Target, a carboxypeptidase regulatory-like domain-containing protein from Nocardia: MRRTLFTASILTGLALTPGLAAAQGLGQVTIQVQASTLGTNFPVTGLTTTVTPCSGGKPVASATTGPKGTATALVGLGCYRVKATAVPAGCSLDGNPTTQVVALPGSSPRATYHVRCA

Starting binder, a nanobody (VHH): QVQLVESGGGVVQPGRSLRLSCAASGFTFSNYVNGWYRQAPGKQRELVASIFNDGSGINYADSVKGRFTISRDNSKNTMYLQMNSLKPEDTAVYYCATAKLGRSGPIVSFHWGQGTQVTVSS

The two are predicted to dock like this:
């Protein structure tokens, strides 16, 4: 665990080091999760994902899709695996349950899941 | 000394295509995650596409999904952005970027190049 010193100063420009950027809150991004029915693209409520660093270990976030078929998770900069761990009753996941994303500065990476529902 | 040099920008009409290249040197390119950013006049720099060091994990901004394709060739230390169906709103300076991940997952270094201008106008 290594944490960059926080400063209260507002810095202009983008010549920041990664550590200084994290100190100003630029080191966090939102992962977007989107779930829809295969082929028809209706939003899917209740699809649960976990977010784990690509290095492994315990999940650092969890997100469950709401009525618009979307959810978000706030994470630090880095590599993550977003894994669908639950789908609504009567549905099955189509395809790979795991999506790898990278949380780069200024990004909002998306993990997209499709389900088949009876 | 990470060096990233973009090329392939230019002036094109709407609906046309361009292919940007990013030549990397001074580091082990195959160990880095890559992305393309763009900055339109008066706007903040935004990520348009990203790709993992092994070519997987591709992600696109909504504004370019279906039109742009990111790829990489680790044997040539080069990343590409194929831009199809260009629109005037794609006009921007495009920057390639590279990031190294630490063993616990956080980004430990981040760099971008000098940029290449893309102008889409009639």
């Amino acid at each position: 665990m290594r944490r960059t010193l926080f400063t209260a100063s507002i810095l202009t420009g983008l010549a920041l080091t990664p550590g200084l950027a994290a100190a100003q809150g630029l080191g966090q991004v939102t992962i977007q999760v989107q779930a829809s029915t295969l082929g028809t693209n209706f939003p899917v409520t209740g699809l649960t994902t976990t977010v784990t660093p690509c290095s492994g270990g315990k999940p650092v976030a969890s997100a469950t899709t709401g009525p618009k078929g979307t959810a978000t998770a706030l994470v630090g900069l880095g590599c993550y695996r977003v894994k669908a761990t639950a789908v609504p009753a009567g549905c099955s996941l189509d395809g790979n349950p795991t999506t790898q994303v990278v949380a780069l500065p200024g990004s909002s990476p998306r993990a997209t899941y499709h389900v088949r529902c009876a | 000394q990470v060096q990233l040099v973009e090329s392939g920008g230019g002036v094109v009409q709407p609906g046309r295509s361009l292919r940007l290249s990013c030549a990397a040197s001074g580091f082990t390119f195959s160990n880095y995650v890559n992305g393309w950013y763009r900055q339109a006049p008066g706007k903040q720099r935004e990520l348009v596409a990203s790709i993992f060091n092994d070519g997987s994990g591709i992600n696109y901004a909504d504004s370019v999904k279906g039109r742009f394709t990111i790829s990489r060739d680790n044997s040539k230390n080069t990343m590409y952005l194929q831009m199809n169906s260009l629109k005037p709103e794609d006009t921007a300076v495009y920057y390639c970027a590279t990031a190294k991940l630490g063993r616990s997952g956080p980004i430990v270094s981040f760099h971008w190049g000098q940029g290449t201008q893309v102008t889409v106008s009639s």

Residues are numbered sequentially along each chain, not by an antibody scheme. Nothing was tested at the bench: all structures and binding effects were computed.

The site combined the target's strand residues G78, C79, Q100 to V102 and R110 with loop residues including S55, L77, L104 and P105. The nanobody's CDR3 made backbone hydrogen bonds to target S55, L77 and C79, while its V33 in CDR1 and F52 in CDR2 met target V102. Its framework also took part, with Y37, L47 and D62 reaching the target between L104 and R110.

## Variant 1: G105L

Replacing G105 in CDR3 with leucine ranked worse than the start. The glycine had formed a backbone-to-backbone hydrogen bond with target C79. The leucine variant could not be placed reliably on the target, so the fate of that bond was unknown. The starting design stayed.

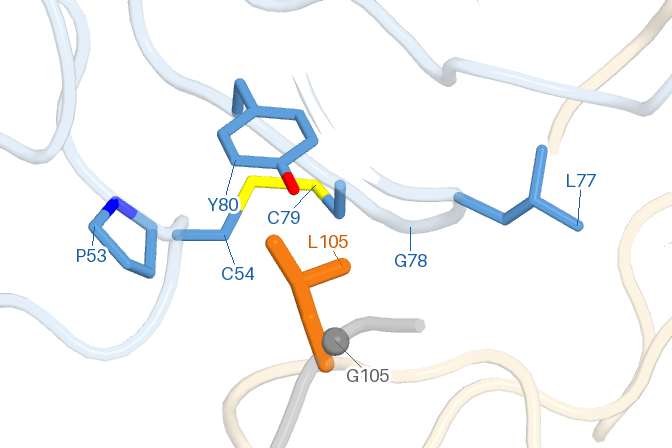
G105L near target C54, G78 and C79, with the old side chain in gray, the new one in orange and target residues in blue. The close-ups each come from a single predicted structure, whose polar contacts are dashed; only those that persist from model to model count as bonds in the text.

## Variant 2: S109I

Computed binding went down with S109I, also in CDR3, and the replacement was dropped. The serine had only grazed target P18. Isoleucine is bulkier and nonpolar, but the variant's placement was uncertain, and so faint a contact did not explain the loss.

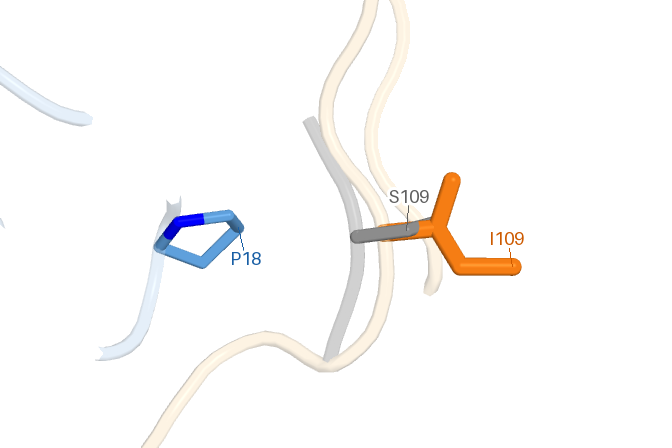
S109I beside target P18, with the variant laid onto the earlier design's pose.

## Variant 3: N59V and I107V

Together, N59V in CDR2 and I107V in CDR3 ranked worse, and neither was kept. N59 had rested on target P109 and hydrogen-bonded to the backbone of R110. I107 had bonded to the backbone of target L77 and nestled against L77, G78 and L104. Valine lacks asparagine's amide and is a carbon shorter than isoleucine, so either change could have hurt. No dependable pose emerged.

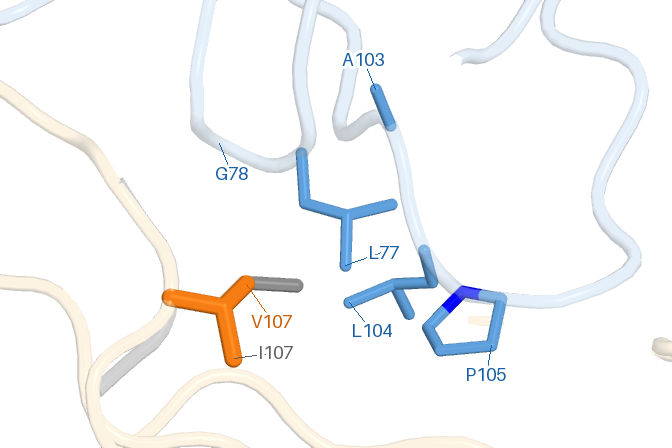
I107V near target L77, G78 and L104.

## Variant 4: I107P

With I107P, computed binding fell sharply, and isoleucine stayed. Proline has no backbone NH and restricts the shape of a loop. It may therefore have disturbed both the backbone pairing with target L77 and the packing around it, although the new complex was too uncertain to show this.

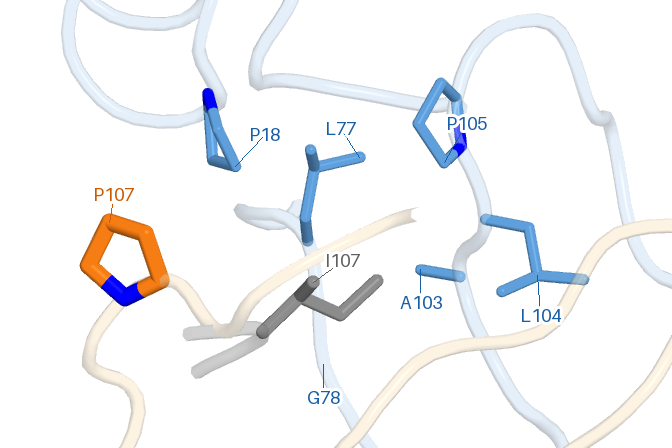
I107P superimposed on the earlier design's pose, near target L77, G78 and L104.

## Variant 5: I107H

Histidine at the same position, I107H, ranked worse than the start and was set aside. There was no trustworthy pose to inspect. A flat, polar ring plausibly suited target L77 and L104 less well than the branched hydrocarbon of isoleucine did.

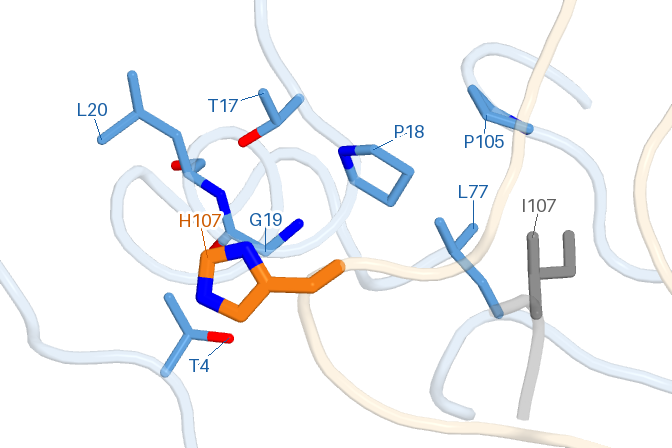
I107H laid onto the earlier design's pose, with target P18, L77 and P105.

## Variant 6: V33E

The CDR1 replacement V33E lowered computed binding, leaving the start as the best design so far. V33 had made a nonpolar contact with target V102. The glutamate's position was unresolved, but the cost of stripping water from a charge beside a valine offered a likely explanation.

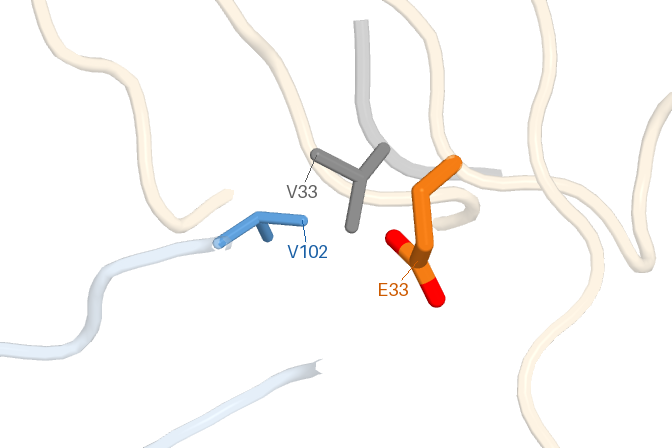
V33E beside target V102.

## Variant 7: F52L and G105F

A variant combining F52L in CDR2 with G105F in CDR3 ranked better and became the best design so far. The pose shifted. L52 kept the phenylalanine's contacts with target C79, Q100 and V102 but gave up V101. F105 preserved the backbone bond to target C79 and added packing against S55.

Leucine may have fitted the strand surface more comfortably than a rigid ring, but this variant alone could not divide the credit. It did show that position 105 could hold a large residue, at least alongside L52.

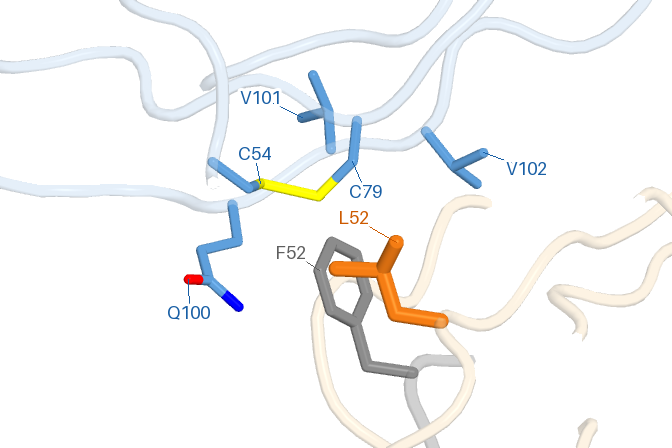
F52L with target C79, Q100, V101 and V102.

## Variant 8: I51Y

I51Y, in CDR2, ranked far worse than variant 7 and was discarded. I51 had only brushed target V102, and the tyrosine variant had no reliable placement. This position usually faces into a nanobody's core, so a large ring may have distorted the support for CDR2.

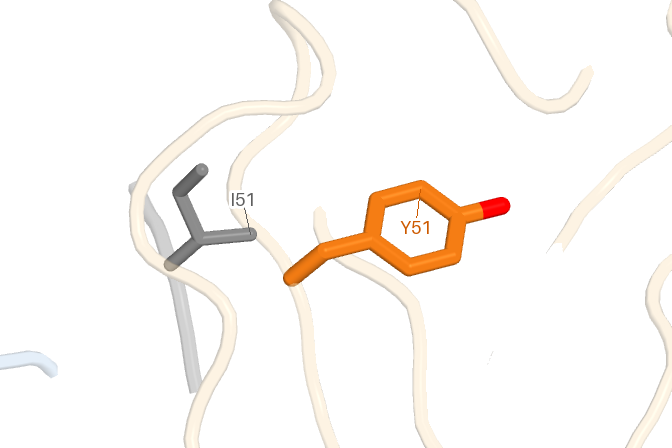
I51Y, with no target residue close enough to be drawn.

## Variant 9: S109T

Computed binding went down when S109 became threonine, so serine remained. Neither residue made a lasting contact with the target in this background, and the contacts left the result unexplained.

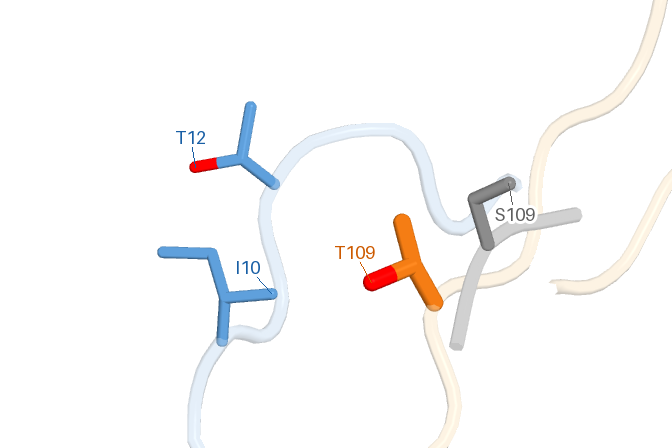
S109T with target I10 and T12.

## Variant 10: I51K

The replacement I51K brought a large fall in computed binding and was not retained. Isoleucine's marginal contact with target V102 seemed too small to account for it, and the lysine complex was poorly defined. Along with the tyrosine result, this suggested a structural role for I51 that neither a charge nor a bulky ring could fill.

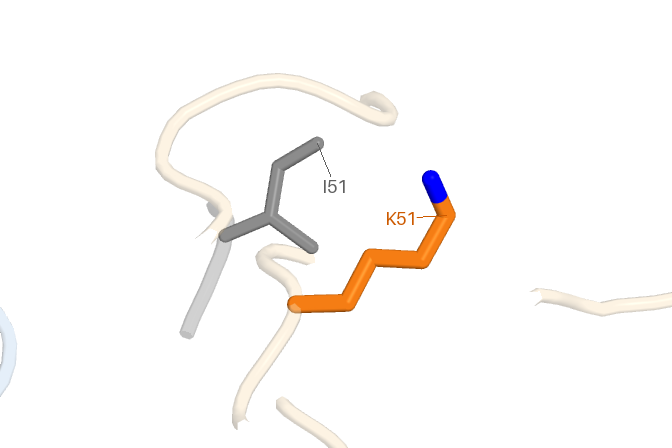
I51K, with no target residue near enough to appear.

## Variant 11: S104G

S104G, in CDR3, ranked better than variant 7 and was carried forward with L52 and F105. The backbone of S104 had hydrogen-bonded to target S55 at the start, but in variant 7 the two residues hardly met. With glycine, the pose shifted and a backbone bond returned. Glycine can adopt backbone angles that other residues resist, which may have let the loop turn toward S55.

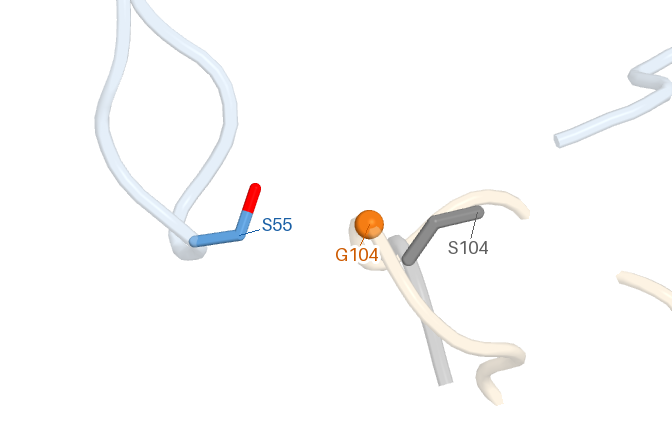
S104G beside target S55.

## Variant 12: G104P and I107G

Pairing G104P with I107G ranked far worse than variant 11, and both were dropped. G104 had bonded to target S55, while I107 had paired with L77 and packed against L77, G78 and L104. No credible new pose was obtained. Proline would stiffen one part of the loop and glycine would remove nonpolar packing from another, but their effects could not be separated.

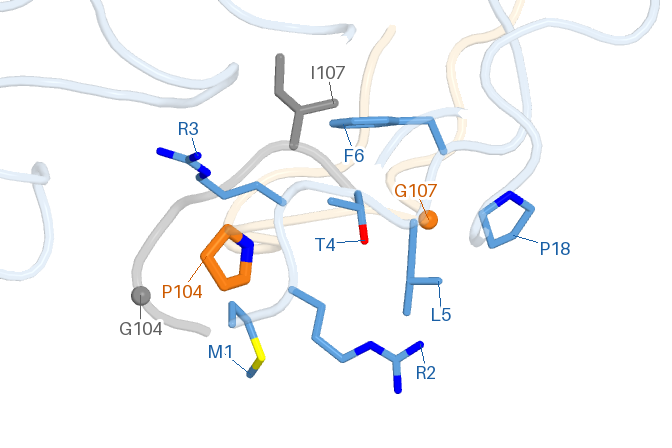
I107G and G104P laid onto the earlier design's pose, with target M1 to F6 and P18.

## Variant 13: N34R and L52T

Computed binding dropped steeply with N34R in CDR1 and L52T in CDR2, so variant 11 stood. N34 had lightly touched target L104, whereas R34 found no stable partner. T52 only skimmed target Q100 and V102 and no longer reached C79.

The pose moved, and contacts were lost elsewhere too: binder N59 lost its bond to the target R110 backbone, and binder L101 its packing on target C79. A short, polar threonine may have left the strand surface poorly covered, though the arginine could also have displaced the binder.

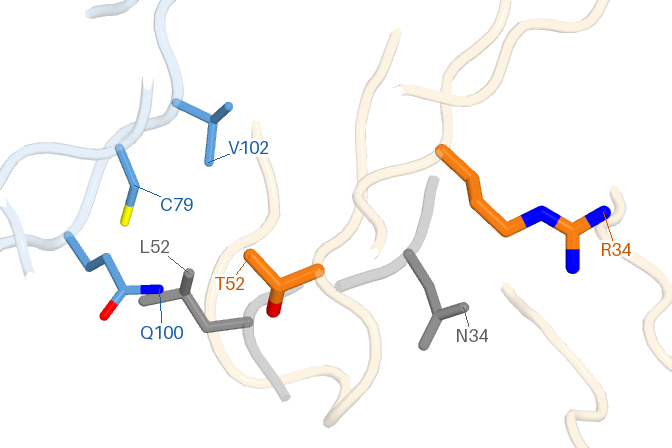
L52T and N34R with target C79, Q100 and V102.

## Variant 14: G57A and F110Y

The variant carrying G57A in CDR2 and F110Y in CDR3 ranked far worse and went no further. G57 had been just within reach of target Q100, and F110 had lain against P105. The added methyl might have strained CDR2, or the added hydroxyl might have been unwelcome on a nonpolar surface. With two replacements and an uncertain pose, both readings stayed open.

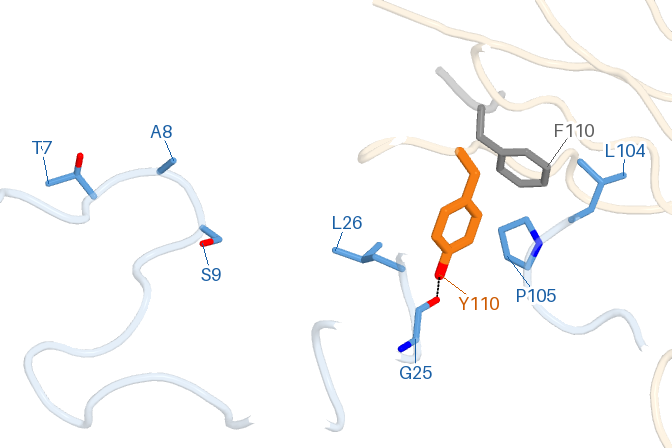
F110Y with target residues including L26, L104 and P105.

## Variant 15: L52F

Restoring the original phenylalanine, L52F, sent computed binding far down, and leucine was kept. L52 had covered target C79, Q100 and V102, whereas the reverted variant could not be positioned with confidence. This isolated one replacement from variant 7: with G104 and F105 present, leucine was strongly preferred. Since phenylalanine had packed here at the start, the ring probably suited the shifted arrangement poorly.

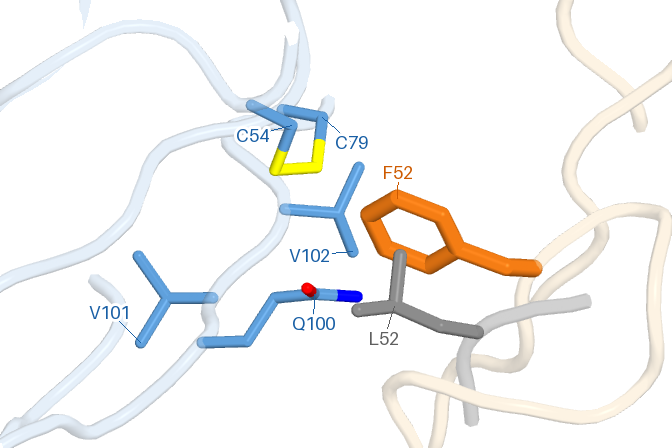
L52F near target C79, Q100, V101 and V102.

## Variant 16: F105G and H111W

Computed binding was essentially unchanged by F105G and H111W together, both in CDR3, and variant 11 remained the best design so far. In a shifted pose, G105 kept the backbone bond to target C79 but lost the ring's packing on C54, S55 and C79. W111 leaned on target R3, where histidine had lacked a consistent contact. Either a gain offset a loss, or neither replacement mattered much.

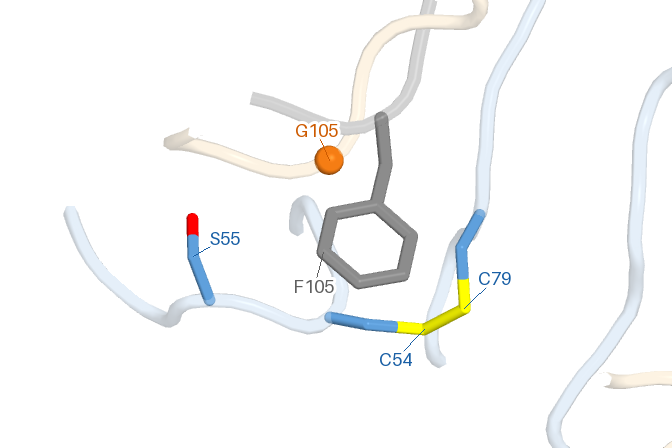
F105G with target C54, S55 and C79.

## Variant 17: F105S

F105S ranked better than variant 11 and was kept. The pose shifted again, with serine retaining the backbone bond to target C79 and the packing on C54 and C79. Where the ring had pressed against target S55, serine hydrogen-bonded to that residue's backbone. A small hydroxyl side chain plausibly suited this exposed loop because it could satisfy a backbone polar group, something glycine, leucine and phenylalanine had no side-chain group to do.

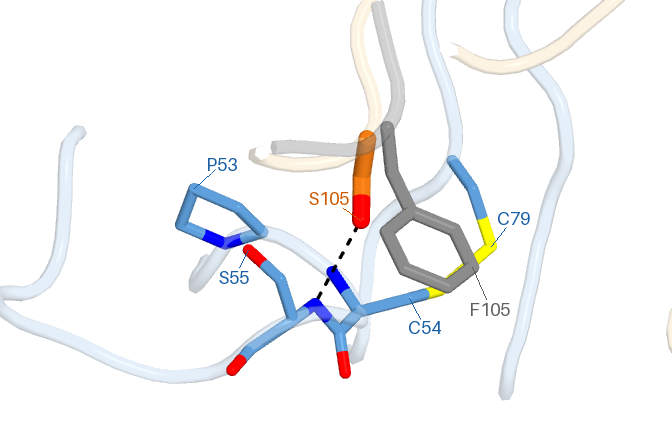
F105S with target P53, C54, S55 and C79.

## The resulting design

Variant 17 was the best overall and ranked far better than the start, carrying F52L, S104G and G105S.

Its sequence: QVQLVESGGGVVQPGRSLRLSCAASGFTFSNYVNGWYRQAPGKQRELVASILNDGSGINYADSVKGRFTISRDNSKNTMYLQMNSLKPEDTAVYYCATAKLGRGSPIVSFHWGQGTQVTVSS

Its interface was predicted with confidence. Beyond the replaced positions, binder S56 hydrogen-bonded to target Q100. Binder F110 met the target's helical P18, G19 and A22 as well as P105, and framework W112 joined it on P18. Binder K65 lay close to the like charge of target R110, a possible liability that no variant tested.

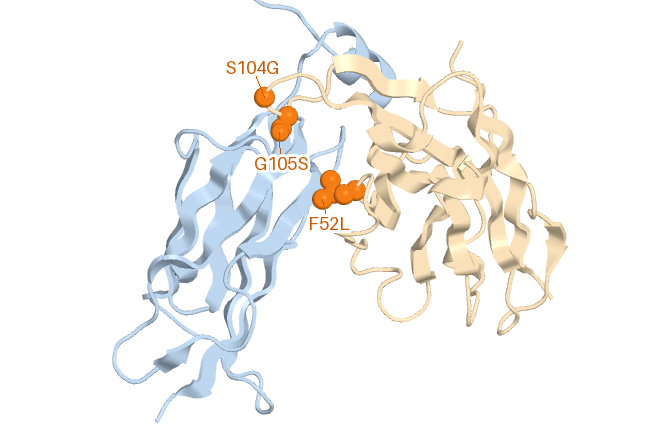
The whole final complex, with the target in pale blue, the binder in pale orange and side chains that differ from the start as orange spheres.

## What this target wants

The predictions favored a CDR3 that hydrogen-bonded through its backbone to target S55, L77 and C79, with flexible glycine at binder position 104, small polar serine at 105 and isoleucine at 107. Over the strand surface around target V102, they favored medium-sized aliphatic side chains: valine at binder position 33 and leucine at 52. Binder Y37, L47, N59, D62, L101 and F110 supplied contacts in both the first and final designs, though none was tested alone.

The predictions argued against glutamate at binder position 33, a return to phenylalanine at 52, and proline or histidine at 107. Large nonpolar residues at 105 looked less suitable than serine. They also favored leaving binder I51 and S109 alone, since every replacement there lowered computed binding even though both residues scarcely met the target.